# Fitting a nanobody to a surface of mixed charge and nonpolar patches

The site on this metallo-beta-lactamase domain-containing protein from Alphaproteobacteria mixes arginines, a lysine and a glutamate with nonpolar side chains and proline-rich loops. A binder has to cover the greasy parts while compensating any charge it takes out of water. All structures and outcomes here are model predictions, not experimental measurements.

Target: MHTTNYFDTLILPSPDCPVEVAGAPKKPGTVAAMQYERLLADPYRFTSDDLQFEIFADRKEMEAEDRGPARMEYFSKGQPCLRSSPLVKTLGWALHHDGEGRVALVDPVSPAFAELMARDDITKRPGLRSKRA

Starting nanobody (VHH): QVQLQESGGGLVQPGGSLTLSCAASGYTFSEWAMGWFRQAPGKENEGVAAISDDGDSTTYADSVKGRFTISRDNAKDTVYLRMNSLKPEDTAIYYCASGWRVTLSRRYYVYWGQGTQVTVSS

This is the structural model for those sequences.
């Protein structure tokens, strides 16, 4: 079984992210918009796996009884991690995964970001590039 | 454990050349932008040159444009600074750093080397 989870890891904005100021997704109902809304409402409630599967399932309008088997199938194959999310690639956000893998949005200009950057026990990784090399 | 180690510094006469190297280990070097910074005695740390993770974008401080060239070799996990036409004003400790944006601003850099001394003197 595969996972998209990170632990004690701060995902930084991607190297080619075009903005310095973090912002909300403009189009409602996209995967990025759903990620943004859920992480904004409930910091550190969801792991990356929880967030990504539940959005996938909600977009397919899955019934609750189908979600268990669907989750097993979903993670039977590799899935993109949050380093590929427009939140870090184009919208200027950082994403903190805590020691239990639970995710929060972090604004790079916030005091919270500065505190995380100063911690030596948190791995830092840039988001993936949007543009081909 | 991330480690950045500079080498290639030394004493050189005005007009001379040096090439600095910075060897990286303990992380995925090719994911990171790299920068060179310098600090002269009694002065603030300043950005000198920066290069994108894939090497396609560079930026330079006005004081070094046309004289310094930043480059990287992702197969060797190494970033370089070729310094030509050196002036006494270039005397400083030079640091390499890894960051998430191609910029001369220190705020975007996470991992830092220990520094190598460059002295330009008659």

Numbering is sequential along each chain, with no antibody scheme. Mutations are always on the binder, and each variant is compared with the working design, the best so far.

## W32→F + D53→L + W100→G

W32 in CDR1 lies against target L12, K124, R125 and P126. D53 in CDR2 pairs with target R129 and touches P15, while W100 in CDR3 covers target L12, P13, F113 and M117. Predicted affinity is severely compromised. The model cannot place this variant reliably, plausibly because aromatic surface and a charge pair go together.

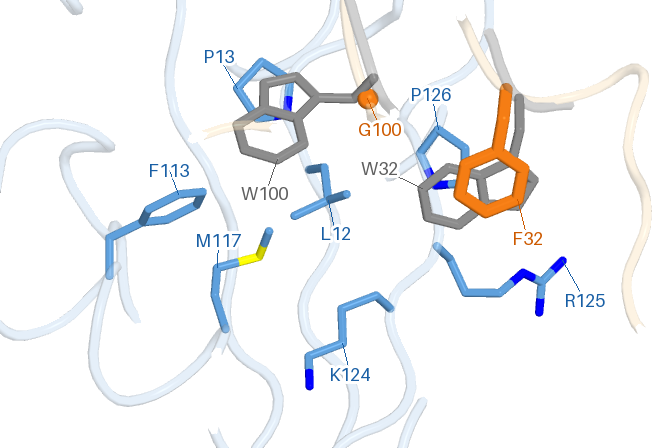
W100→G and W32→F near target L12, F113, M117 and K124, with old side chains gray, new ones orange and target residues blue. Here and below, any dashes link polar atoms that lie close in one sampled model; the text follows the consensus of the predictions, so the two can differ.

## E31→F

E31 in CDR1 forms salt bridges with target R83 and R125 and rests on P126. With this mutation, predicted affinity decreases sharply. No dependable pose emerges, which suggests the arginines need a carboxylate that a phenyl ring cannot replace.

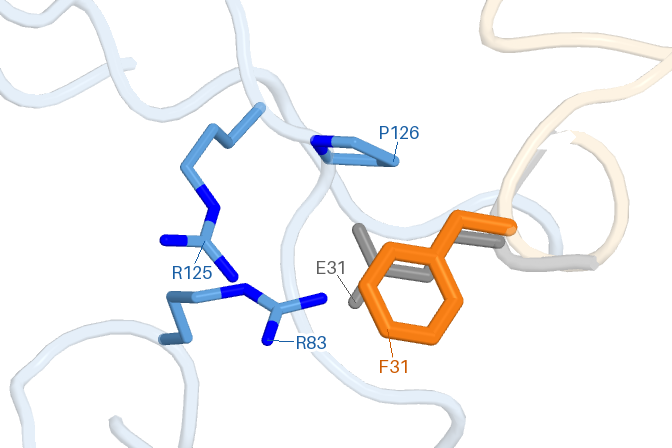
E31→F beside target R83, R125 and P126.

## Y111→N

Y111 in CDR3 only grazes target K124. Predicted association is strongly disfavored relative to the working design. N111 makes no lasting contact, and binder R101 stops packing on target E20. These small changes hardly explain the loss; the ring may support the loop's shape.

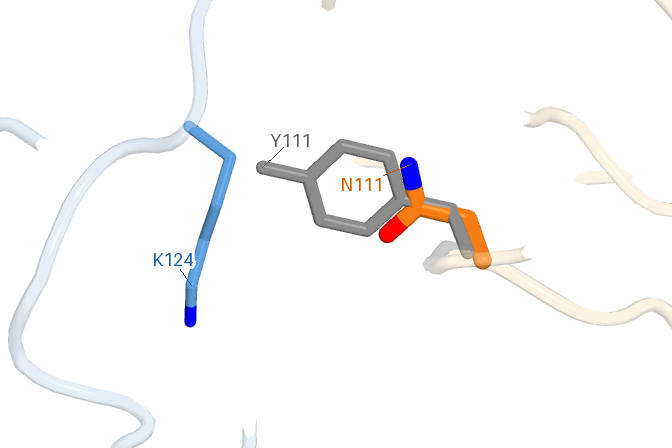
Y111→N beside target K124.

## W100→Y + L104→F + Y108→R

Within CDR3, W100 covers the target's L12/F113 patch, L104 has no stable contact, and Y108 brushes target E20. Under these mutations, predicted affinity goes up, and the variant becomes the working design.

Y100 keeps the same partners, F104 stays unengaged, and R108 forms a salt bridge with E20. Binder R107 gains a hydrogen bond to the backbone of target P108, while binder D53 loses its packing on R129. The new charge pair is a plausible contributor, though no mutation is isolated.

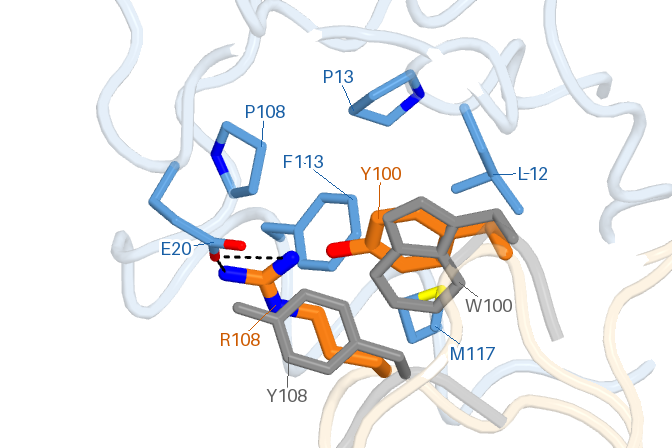
W100→Y and Y108→R with target L12, P13, E20, P108, F113 and M117.

## W32→R + R101→Q + R108→K

W32 now touches target L12, K124 and P126. R101 and R108 both pair with target E20, and R101 also hydrogen-bonds to the target backbone at C17 and V19. The computed verdict is a large loss, with no trustworthy pose. R32 may repel K124, while glutamine cannot sustain R101's salt bridge.

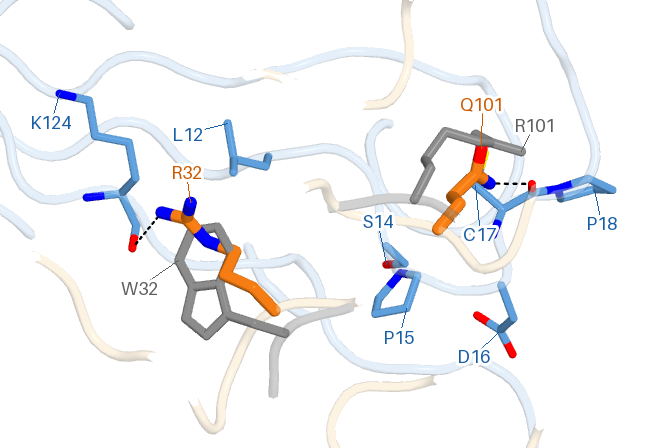
R101→Q and W32→R near target L12, C17 and K124.

## W32→F + D54→E + Y100→N

W32 and Y100 share target L12, and D54 in CDR2 pairs with target R129 and touches A133. Predicted affinity is badly compromised. The placement is uncertain, perhaps because small, polar asparagine covers the nonpolar patch poorly just as the neighboring ring shrinks.

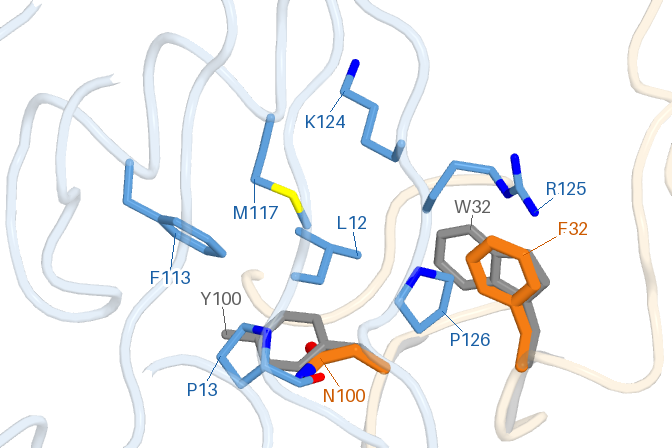
Y100→N and W32→F with target L12, P13, F113, M117 and K124.

## R107→K

R107 in CDR3 hydrogen-bonds to the backbone of target P108. With lysine here, predicted affinity holds about level, and arginine stays. K107 merely skims target M117, and binder D53 regains its packing on R129. The hydrogen bond seems dispensable, at least when the positive charge remains.

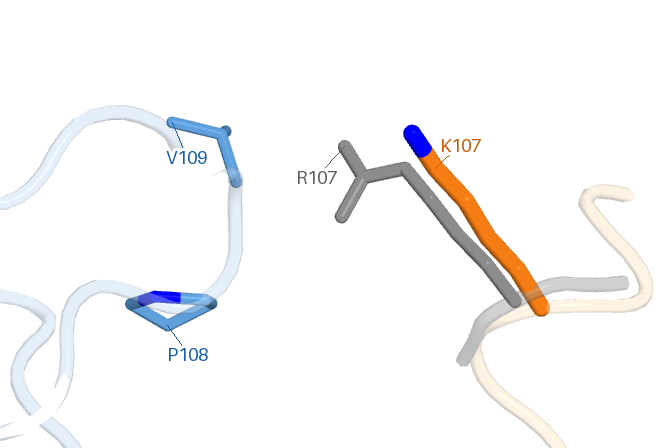
R107→K beside target P108 and V109.

## W32→F + D53→E + V102→G

W32 rests on target L12, K124 and P126, D53 meets target P15 and R129, and V102 in CDR3 has no regular partner. Modelled association is heavily disfavored.

F32 no longer reaches L12. E53 keeps its partners, but binder D54 loses its salt bridge to R129; binder E31 adds packing on R125. G102 remains out of contact. The smaller ring, the longer acid or a looser loop could each contribute.

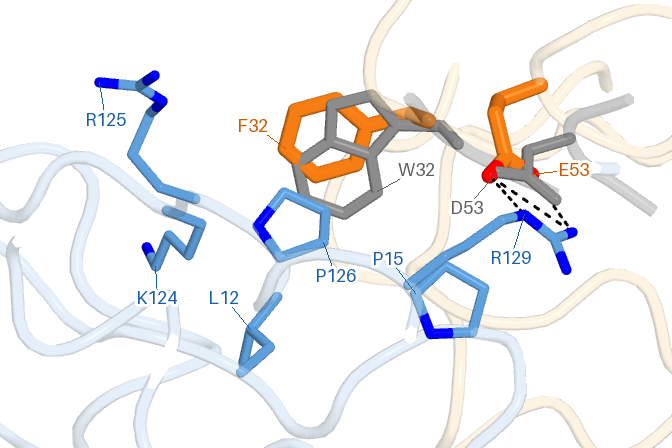
W32→F and D53→E with target L12, P15, K124, P126 and R129.

## E31→L + Y109→F + Y111→S

E31 bridges target R83 and R125, while the CDR3 tyrosines lightly touch target M117 and K124, respectively. Predicted affinity goes down steeply, and no clear binding geometry appears. Losing either E31 or Y111 was already costly alone, so Y109→F cannot be judged.

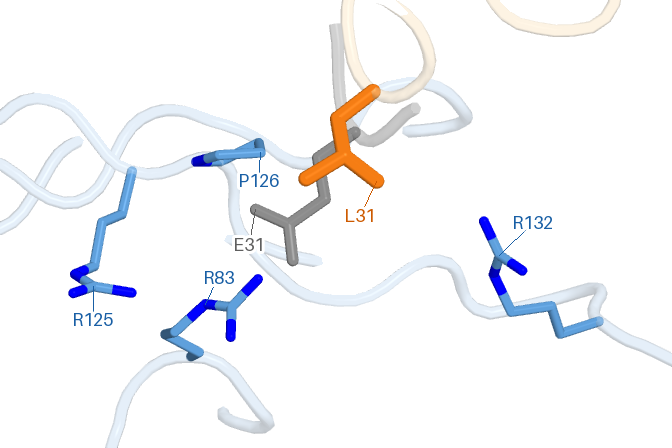
E31→L near target R83, R125, P126 and R132.

## R107→I

R107 donates its hydrogen bond to the backbone of target P108. The computed verdict is a loss. I107 just brushes target M117, and binder D53 again packs on R129. Lysine gave the same contacts without the penalty, so positive charge or a long, flexible side chain probably matters here.

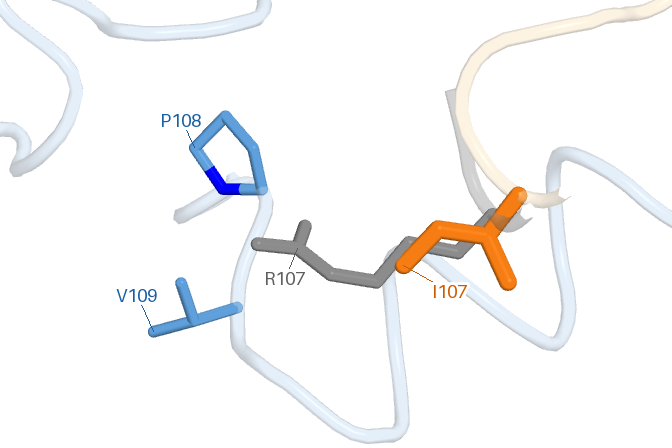
R107→I beside target P108 and V109.

## E31→Y + W32→L + R107→V

E31 and W32 together engage the target's K124–P126 strand, and R107 reaches the target P108 backbone. Predicted affinity is greatly compromised. The model settles on no pose, consistent with removing CDR1's acid and indole along with the charge at 107.

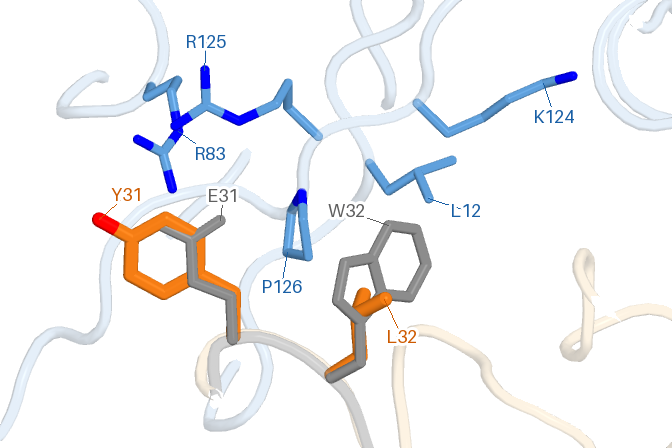
E31→Y and W32→L laid onto the earlier design's pose, with target L12, R83, K124, R125 and P126.

## V110→A

V110 in CDR3 sits against target M117 and K124. As a result of this mutation, predicted affinity increases, and A110 joins the working design.

Alanine keeps both partners. Binder Y111 now packs on K124 and hydrogen-bonds to its backbone, and binder R107 adds a hydrogen bond to the backbone of target S110. Trimming the branched side chain likely lets the loop settle closer.

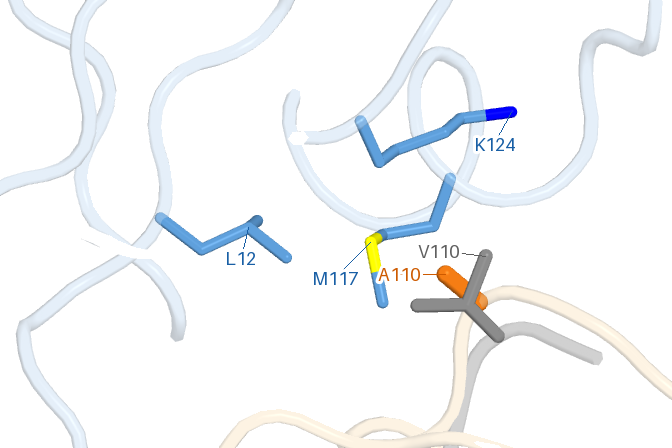
V110→A with target L12, M117 and K124.

## W32→K + A110→Q + Y111→D

All three original residues pack against target K124. Expected association is strongly disfavored, and the binder's position is unresolved. K32 would bring like charge to that lysine, glutamine may crowd position 110, and Y111's ring is gone.

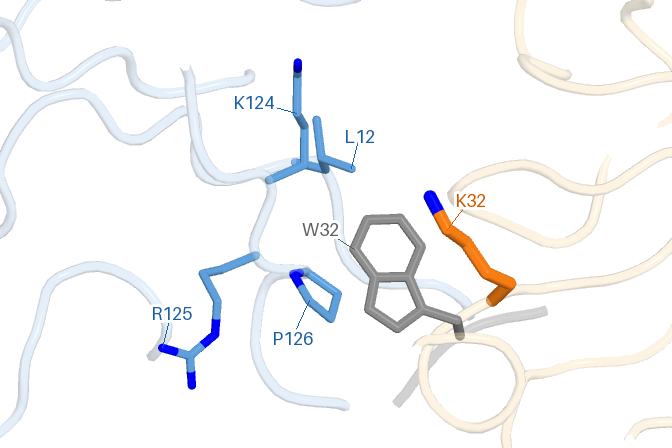
W32→K near target L12, K124, R125 and P126.

## Y100→M + R107→N + Y109→N

Y100 covers the nonpolar patch, R107 engages target P108, V109 and S110, and Y109 grazes target M117. Predicted affinity goes down substantially.

M100 retains L12, P13 and F113 but misses M117, and both asparagines make only glancing contact. Binder R108 trades its E20 salt bridge for a hydrogen bond to the target P108 backbone. The loss may be spread across CDR3.

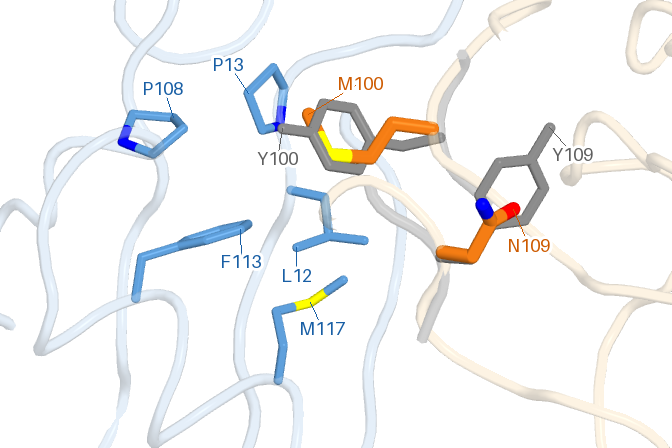
Y100→M and Y109→N with target L12, P13, P108, F113 and M117.

## W32→I + R107→G + A110→K

W32 and A110 both touch target K124, and R107 holds the target's P108–S110 loop. The computed verdict is a heavy loss, without a credible pose. Lysine at 110 plausibly adds crowding and repulsion, while isoleucine and glycine give up contact area.

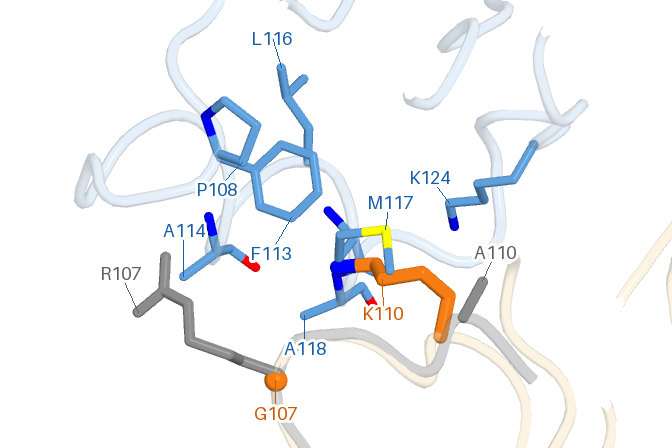
A110→K and R107→G laid onto the earlier design's pose, near target P108, F113, M117 and K124.

## Y100→R + R108→L + A110→L

Y100 and A110 share target M117, and R108 pairs with target E20. Predicted affinity is severely compromised, and docking is ambiguous. Likely costs include a charge on the nonpolar patch, a missing salt bridge and extra bulk at 110.

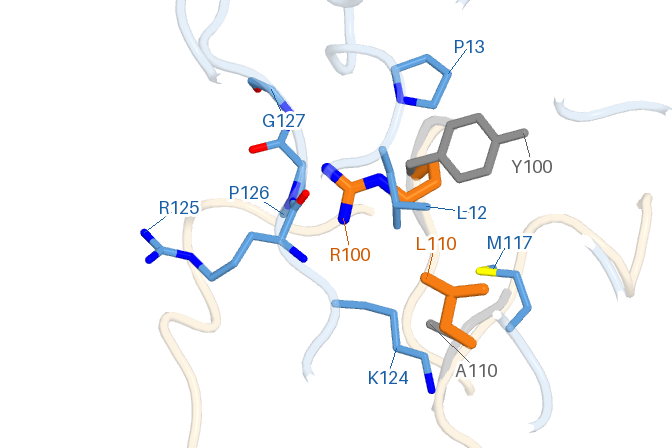
Y100→R and A110→L laid onto the earlier design's pose, near target L12, P13, M117 and K124.

## Y100→W + F104→L + A110→V

Y100 and A110 meet target M117, while F104 has no persistent partner. These reversions leave R108 as the only change from the start. Predicted affinity decreases sharply.

W100 and V110 keep the same partners, but binder R107 loses its backbone hydrogen bonds to target P108 and S110. Larger side chains may hold the loop away, and R108 alone evidently cannot match the working design.

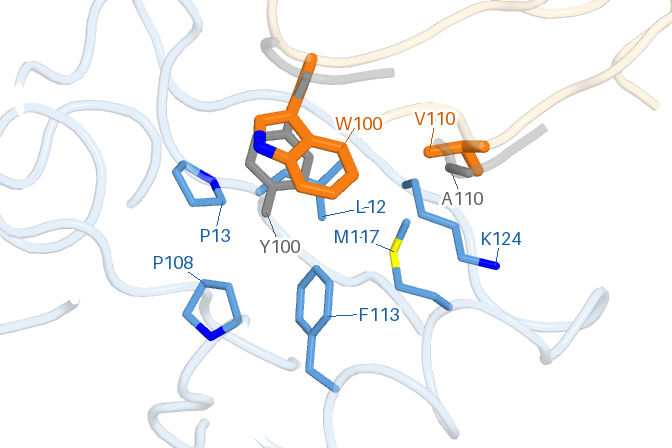
Y100→W and A110→V with target L12, P13, P108, F113, M117 and K124.

## E31→G + D54→E + Y111→R

E31 pairs with target R83 and R125, D54 pairs with target R129, and Y111 lies on target K124. Modelled association is strongly disfavored.

G31 loses its salt bridges. E54 keeps R129 and adds contact with target A133, as does binder D56. R111 pairs with target D120 but sits near the like-charged K124, and binder R107 releases target S110. The new contacts apparently cannot offset these costs.

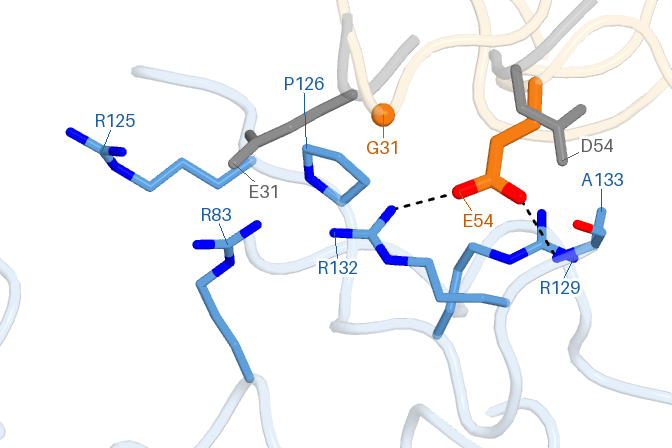
D54→E and E31→G with target R83, R125, P126, R129 and A133.

## The resulting design

The best design carries W100→Y + L104→F + Y108→R + V110→A. It is predicted to bind far better than the start, with a confidently modelled interface.

Final sequence: QVQLQESGGGLVQPGGSLTLSCAASGYTFSEWAMGWFRQAPGKENEGVAAISDDGDSTTYADSVKGRFTISRDNAKDTVYLRMNSLKPEDTAIYYCASGYRVTFSRRRYAYWGQGTQVTVSS

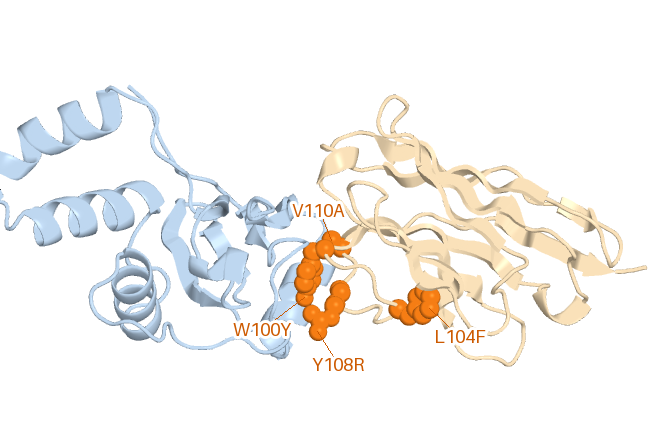
The final complex, with the target pale blue, the binder pale orange and side chains that differ from the start as orange spheres.

## What this target wants

The predictions favor matched charges: binder E31 against target R83 and R125, D53 and D54 against target R129, and R101 and R108 against target E20. Only E31 was tested alone. Binder position 107 prefers a long cation, with arginine in the final design reaching the target's P108–S110 backbone.

They also favor aromatic cover: binder W32 over target L12, K124 and P126, Y100 over target L12, P13, F113 and M117, and Y111 along target K124. Support for W32 and Y100 comes from combined mutations, and F104 has no demonstrated role. Binder position 110 does best small, as alanine.

The changes to avoid are removing the acid at 31, shrinking or charging those aromatics, putting an aliphatic residue at 107, and adding bulk at 110 or positive charge beside target K124.